The target is a DUF5666 domain-containing protein.

Target sequence: MTRLKQLAFTGVLAATLALTSTSPAWSHHSHAMFDHDKEVTITGTVSQYIFRNPHVFLYMDVKNDAGETITYTVEFSNLTNMLKMGFAATTFKAGDKVTVTMHPLNDGRPGGNYIVATTEDGKQLGRL

Starting nanobody, numbered sequentially: EVQLVESGGGLVQAGGSLRLSCVASGIDIEDDFMAWYRQPPGNERDWVATIGGGSTDYADSVKGRFTVSRDNAKNTLYLQMNSLEPEDTATYYCWDVFENIWGQGTLVTVSS

Modelled complex:
């Protein structure tokens, strides 16, 4: 009588464990536009800093080898995460020098998803 | 070459509904961060709603009344506006974050 009940529980647990092994594939869809295997570091001048949910954005002007100004768009995190990492609405303003390390866009547009930012005075903020 | 064109604005009575459209050309807006802003007469441009990264967010003044969405097959962003009030009177703009481009705007007038 008791052995049949134990076999039924064992079968259910095994099926549950198999379903949990597929979780990592779904986490990439929310950021599919960025190359998470690459890191690019850019240095330039802040043109706009948007400190709002659902994501903070930084626009920065970077000079290329030809002397042309290219505006990069850097996606950051939500306000809660940004505040935990020490960012505030006042961390950047137009004209500030900034260095950003990011996962670049897959399609080659100038931009990426942040890893770390270095402020003009050398303070590092981000996913340290 | 890259353009955003808003439409669907007009005159509506308080309590009414409108759906705004923003048609993109020259880019694919799938997975881009897109936003709606509005500029009330004589005021600065205010954030309304954002869609991107698998989520949506809204200004407190429009939560529960406005819904942002997109149809990737039509390359179109929408703003469904319900329970409209005179304070919602503004020119509404769509914005593509990564391209940093704005549409020309569409005027919404809500009469009492």

Every structure and outcome here comes from computation rather than measurement.

## Mutant 1

In the binder, Gly52 has no steady contact, while Val97 rests on target Phe57 and makes a backbone hydrogen bond to target Tyr59. Is G52N/V97F predicted to bind more strongly or more weakly than the starting nanobody, our parent sequence?

Result: More weakly, so the parent stays. No reliable pose emerges; phenylalanine may be too bulky for valine's place.

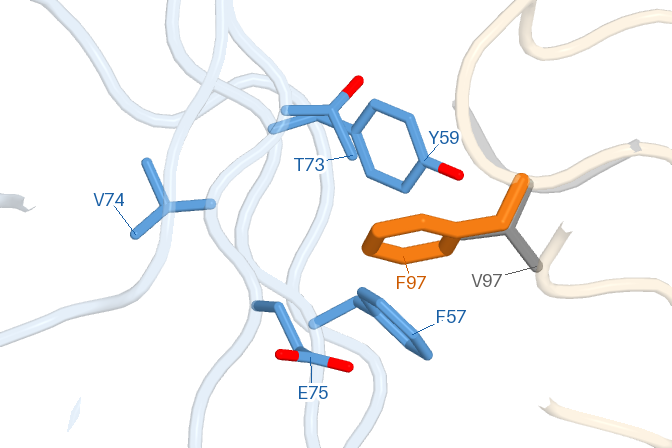
V97F overlaid on the parent's pose near target Phe57 and Tyr59, with the old side chain gray, the new orange and target residues blue. Only one of the repeated predictions is pictured each time, with dashes for its possible hydrogen bonds; the text counts only contacts that most of the models share.

## Mutant 2

Binder Asp57 touches target Asn53 and Pro54. Binder Phe98 nestles among target Met33, Phe34, Phe57, Thr73 and Leu105, with a backbone hydrogen bond to that threonine. Might D57T/F98A weaken binding?

Result: Yes, predicted binding is weaker. The pose is uncertain, but alanine probably leaves this largely hydrophobic patch unfilled.

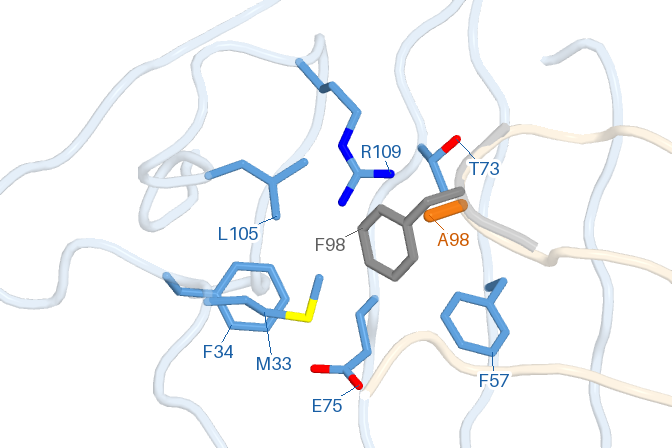
F98A overlaid on the parent's pose near target Met33, Phe34 and Leu105.

## Mutant 3

D57E/F98R alters the same binder residues, facing the target's Asn53–Pro54 loop and hydrophobic patch. Does it favour or disfavour binding?

Result: It disfavours predicted binding. No dependable structure results, though burying arginine's charge would plausibly be costly.

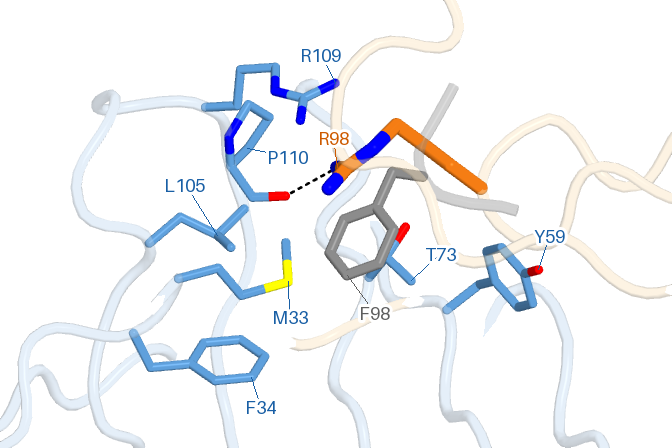
F98R with target Met33, Phe34 and Leu105.

## Mutant 4

In the binder, Gly53 grazes target Ser30, Asp57 meets target Asn53 and Pro54, and Glu99 forms a salt bridge with target Arg109. Is G53I/D57T/E99R stronger or weaker than the parent sequence?

Result: Weaker, by prediction, with no settled pose. The two arginines may repel, although any of these substitutions could contribute.

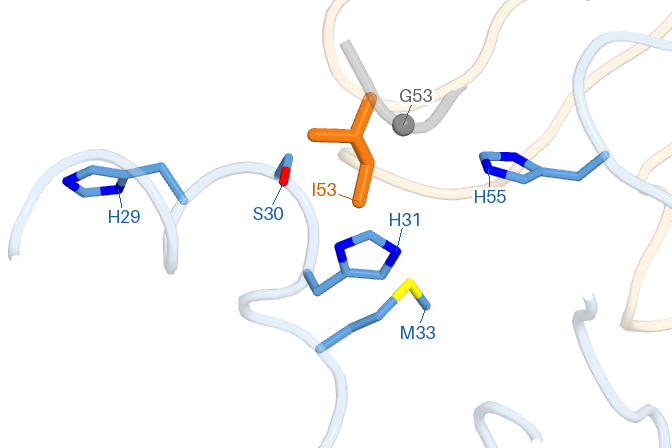
G53I overlaid on the parent's pose near target Ser30 and His55.

## Mutant 5

Binder Asp31 brushes target Met33, Asp32 pairs with target Arg109, and Val97 contacts target Phe57 and Tyr59. Could you tell me whether D31P/D32L/V97T weakens binding?

Result: Yes, it is computed to be weaker. Its contacts are unclear; proline might distort CDR1, or polar threonine might suit the aromatic surface poorly.

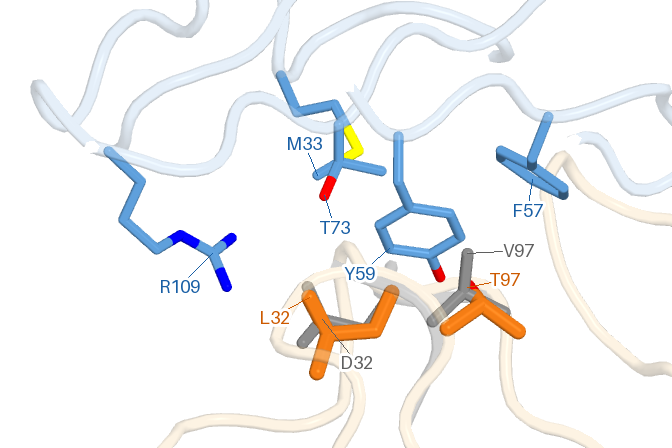
D32L/V97T overlaid on the parent's pose near target Arg109, Phe57 and Tyr59.

## Mutant 6

Binder Asp32 pairs with target Arg109, and its neighbour Phe33 lies against target His55, Phe57 and Glu75. Does D32A/F33W favour or disfavour binding?

Result: Neither; predicted binding is about level, and the parent stays. The pose is unresolved, so the salt bridge may be dispensable, or the larger ring may offset its loss.

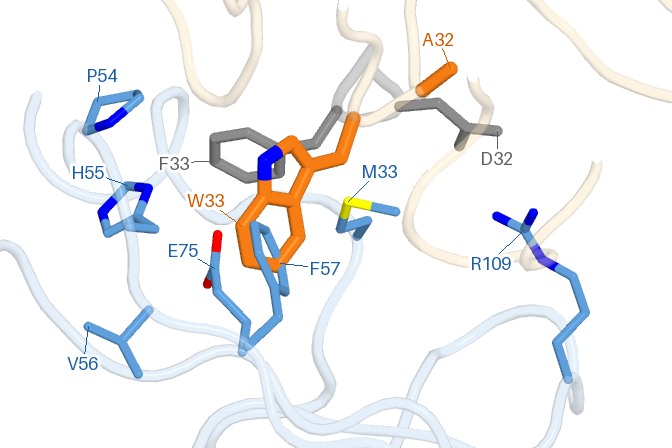
D32A/F33W overlaid on the parent's pose near target Arg109, His55 and Phe57.

## Mutant 7

Binder Val97 and Asn100, in CDR3, both contact target Tyr59. Is V97P/N100L a stronger or weaker binder?

Result: Weaker in the prediction, and not reliably placed. Proline restricts the backbone and lacks an amide hydrogen, which could disrupt bonding to target Tyr59.

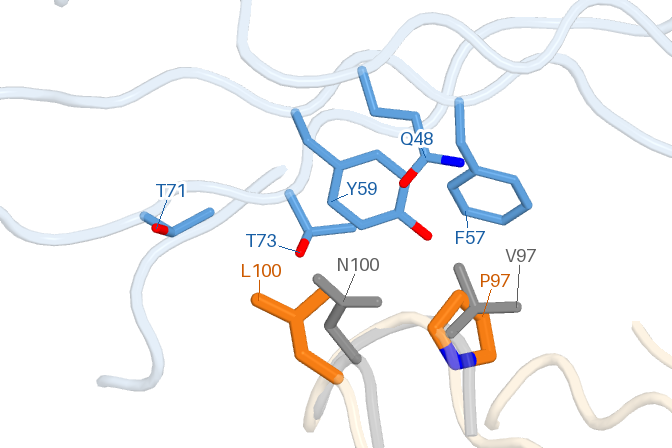
V97P/N100L with target Phe57, Tyr59 and Thr71.

## Mutant 8

F33Y/D57E/E99R changes the binder's contacts with target His55, Phe57 and Glu75, the Asn53–Pro54 loop, and Arg109. Might it weaken binding?

Result: Yes, modelled binding is weaker. Without a trustworthy pose, repulsion from target Arg109 remains only a suspect.

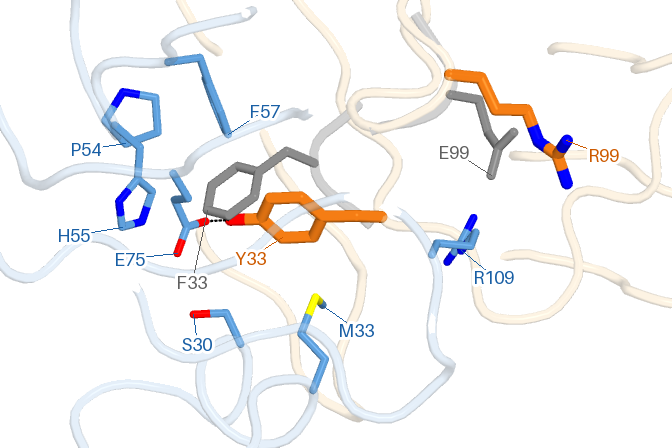
F33Y/E99R with target His55, Glu75 and Arg109.

## Mutant 9

Binder Phe98 covers the target's hydrophobic patch, while Glu99 pairs with target Arg109. Does F98I/E99M help or hinder binding?

Result: It hinders predicted binding. Placement is uncertain, but isoleucine is also hydrophobic, so the ring's size and shape may matter.

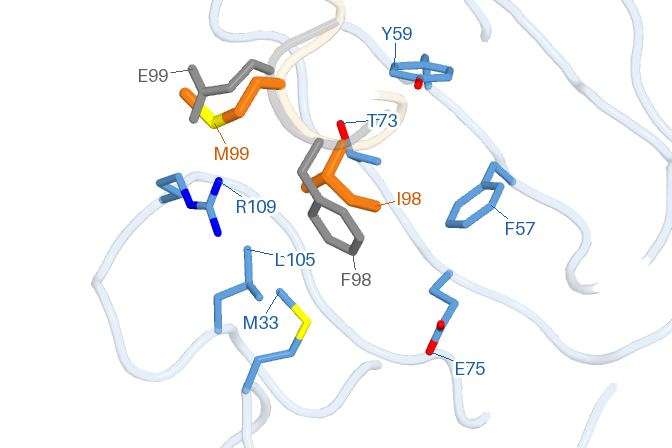
F98I/E99M overlaid on the parent's pose near target Phe57, Leu105 and Arg109.

## Mutant 10

Binder Phe33 and Phe98 both touch target Phe57, while binder Ser55 skims target Pro54. Is F33M/S55E/F98Y stronger or weaker?

Result: Weaker, as computed, with no clear pose. Removing one ring and adding a hydroxyl to the other may disturb their packing.

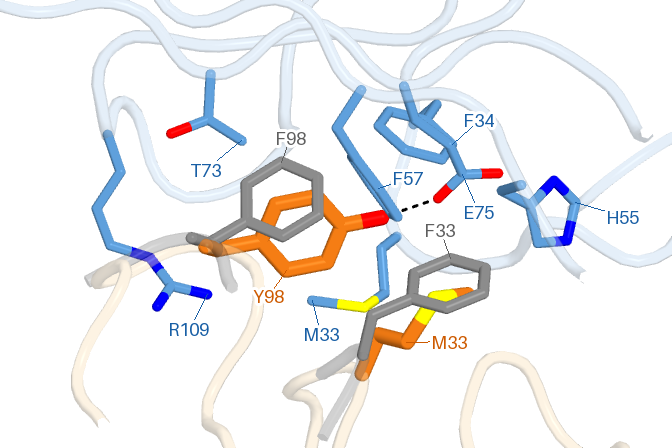
F33M/F98Y with target Phe34, His55 and Phe57.

## Mutant 11

Binder Asp31 grazes target Met33, Glu99 pairs with target Arg109, and Asn100 rests on target Tyr59. Would D31N/E99W/N100I weaken binding?

Result: No, it is predicted to be far stronger, and becomes the parent sequence. Binder Asn31 now packs against target Met33, Trp99 against target Arg109, and Ile100 against target Tyr59 and Thr71. The pose shifts: the backbone hydrogen bond to target Thr73 passes from binder Phe98 to Val97, and binder Trp95 leaves target Ile50. Tryptophan can lie along arginine, and isoleucine suits a tyrosine ring, so added packing probably outweighs the lost salt bridge. No single substitution can be credited.

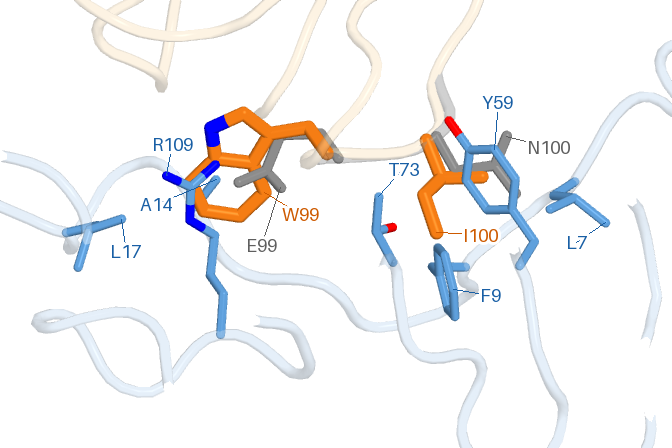
E99W/N100I near target Arg109 and Tyr59, with the earlier binder overlaid on the mutant's pose.

## Mutant 12

Binder Asp32 forms a salt bridge with target Arg109, while binder Ile101 has no lasting contact. Does D32E/I101L favour or disfavour binding?

Result: It favours predicted binding and is carried forward. Binder Glu32 keeps the bridge, and Leu101 still lacks a steady partner. Binder Phe33 gains contact with target Met33, and binder Asp57 with target Pro54. Glutamate's longer reach may let the loops settle, though leucine could act indirectly.

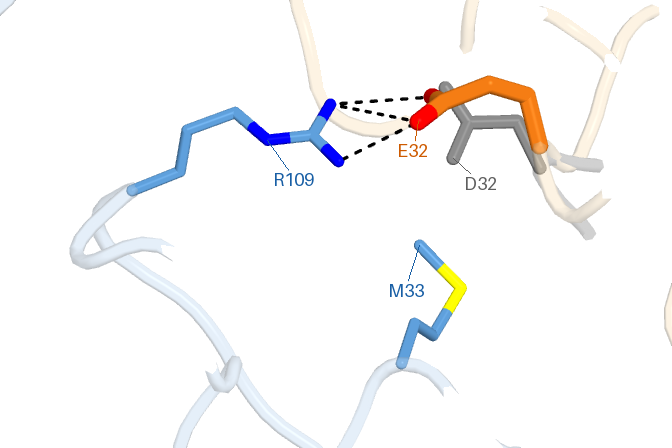
D32E with target Met33 and Arg109.

## Mutant 13

Binder Asp57 touches target Asn53 and Pro54, Trp99 lies on target Arg109, and Ile100 meets target Tyr59 and Thr71. Is D57S/W99V/I100W stronger or weaker than the parent sequence?

Result: Far weaker, by prediction, without a reliable pose. Valine may cover too little of the arginine, and tryptophan may crowd isoleucine's site.

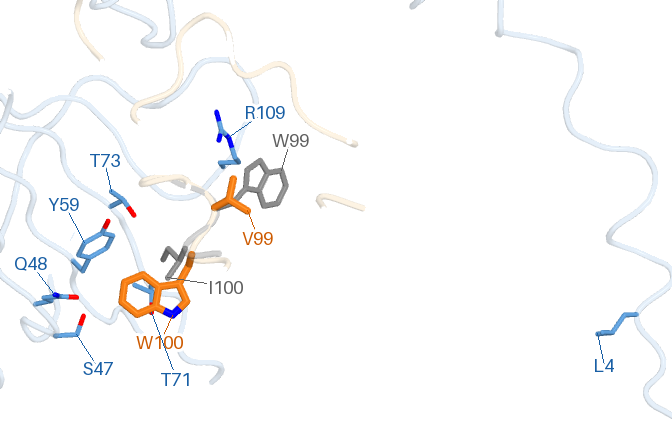
W99V/I100W with target Arg109, Tyr59 and Thr71.

## Mutant 14

Binder Thr50 and Asp57 both touch target Pro54, and binder Phe98 occupies the hydrophobic patch. Might T50N/D57N/F98L weaken binding?

Result: Yes, predicted binding is far weaker, and the pose is unresolved. Losing the aromatic ring is again a plausible cause, inseparable here from the CDR2 substitutions.

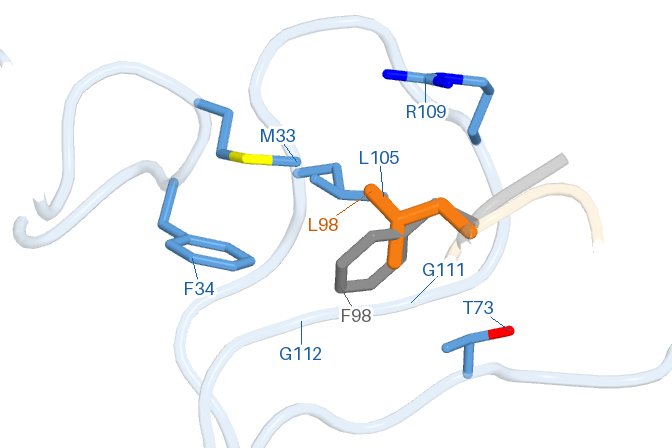
F98L with target Met33, Phe34 and Leu105.

## Mutant 15

Binder Phe33 contacts target Met33, His55, Phe57 and Glu75. Binder Trp95 and Asp96 only brush target Tyr59 and Arg109, respectively. Does F33Y/W95I/D96H favour or disfavour binding?

Result: It strongly disfavours modelled binding. There are no dependable contacts to explain why; changing the base of CDR3 might reshape that loop.

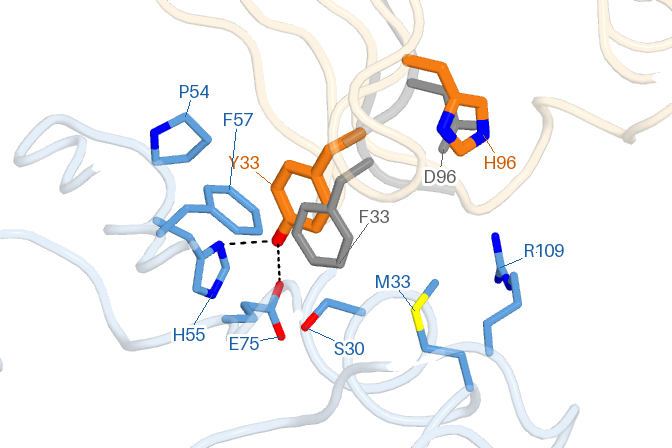
F33Y/D96H with target His55, Glu75 and Arg109.

## Mutant 16

Binder Phe33 sits among target Met33, His55, Phe57 and Glu75, and binder Trp99 covers target Arg109. Is F33Y/W99S stronger or weaker?

Result: Far weaker in the prediction. Binder Tyr33 trades target Met33 for Ser30 and hydrogen-bonds to target His55 and Glu75. Target Arg109 gains a hydrogen bond with binder Ser99 and a salt bridge with binder Asp96. Polar groups must shed water to pair up, so these bonds may not repay the lost packing.

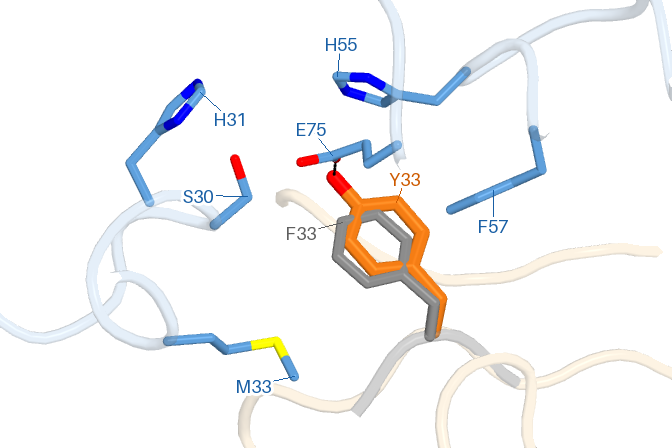
F33Y with target Ser30, His55 and Glu75.

## Mutant 17

Binder Ser55 now rests on target Pro54, which binder Thr56 only grazes. Could S55D/T56Y weaken binding?

Result: No, predicted binding is stronger, and both substitutions are kept. Binder Asp55 retains the proline contact and adds a hydrogen bond to target His55, while binder Tyr56 remains peripheral. The new bond is a likely contributor, though neither substitution is tested alone.

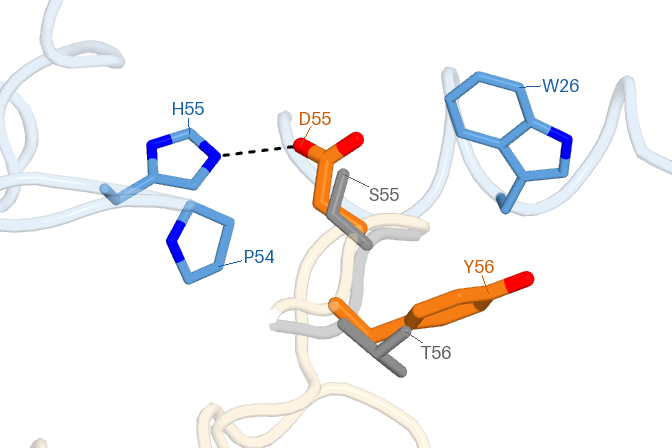
S55D/T56Y with target Trp26, Pro54 and His55.

## Mutant 18

Binder Glu32 pairs with target Arg109, and binder Tyr56 skims target Pro54. Does E32R/Y56N favour or disfavour binding?

Result: It strongly disfavours predicted binding, so the parent stays. The pose is uncertain, but reversing the charge probably turns attraction into repulsion.

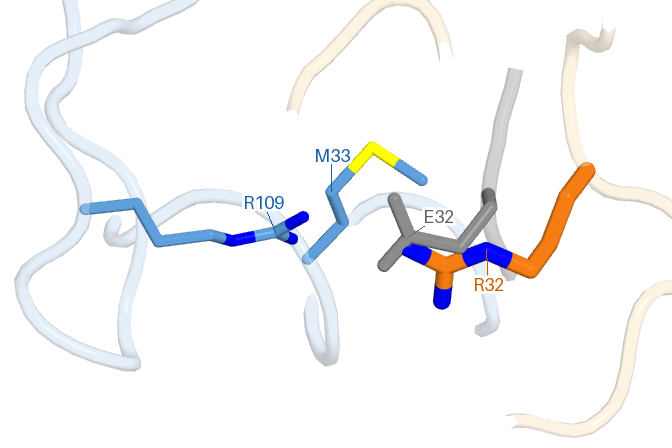
E32R with target Met33 and Arg109.

## What does this target want?

The best design is mutant 17, carrying D31N/D32E/S55D/T56Y/E99W/N100I/I101L. It has a confidently modelled interface and is predicted to bind far better than the start.

Final sequence: EVQLVESGGGLVQAGGSLRLSCVASGIDIENEFMAWYRQPPGNERDWVATIGGGDYDYADSVKGRFTVSRDNAKNTLYLQMNSLEPEDTATYYCWDVFWILWGQGTLVTVSS

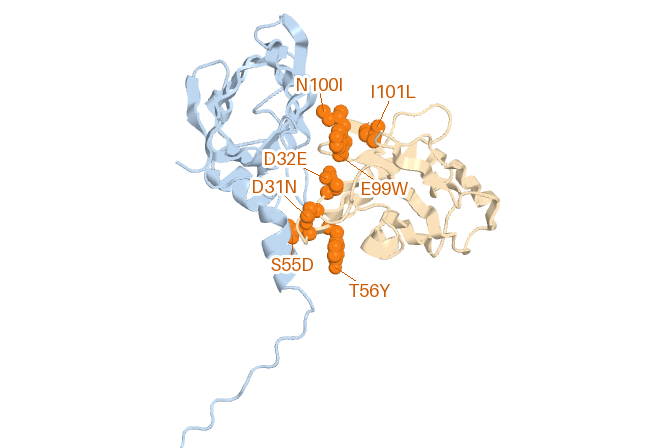
The final complex, with the target pale blue, the binder pale orange and substituted side chains as orange spheres.

The predictions favour a hydrophobic centre: binder Phe33 and Val97 against target Phe57, and binder Phe98 among target Met33, Phe34, Phe57 and Leu105. Beside it, they favour a broad aromatic, binder Trp99, on target Arg109, and a branched hydrophobe, binder Ile100, on target Tyr59 and Thr71.

Around this centre, acidic side chains suit binder position 32, facing target Arg109, and position 55, facing target His55. Binder Thr50 and Asp57 meet the target's Asn53–Pro54 loop, while framework Tyr37 and Trp47 hold target Arg52.

Because substitutions always come in groups, the warnings are inferences. Every mutant replacing binder Asp57, Val97 or Phe98 is predicted weaker, so the predictions favour keeping them, avoiding positive charge opposite target Arg109, and preserving broad packing rather than trading it for extra hydrogen bonds.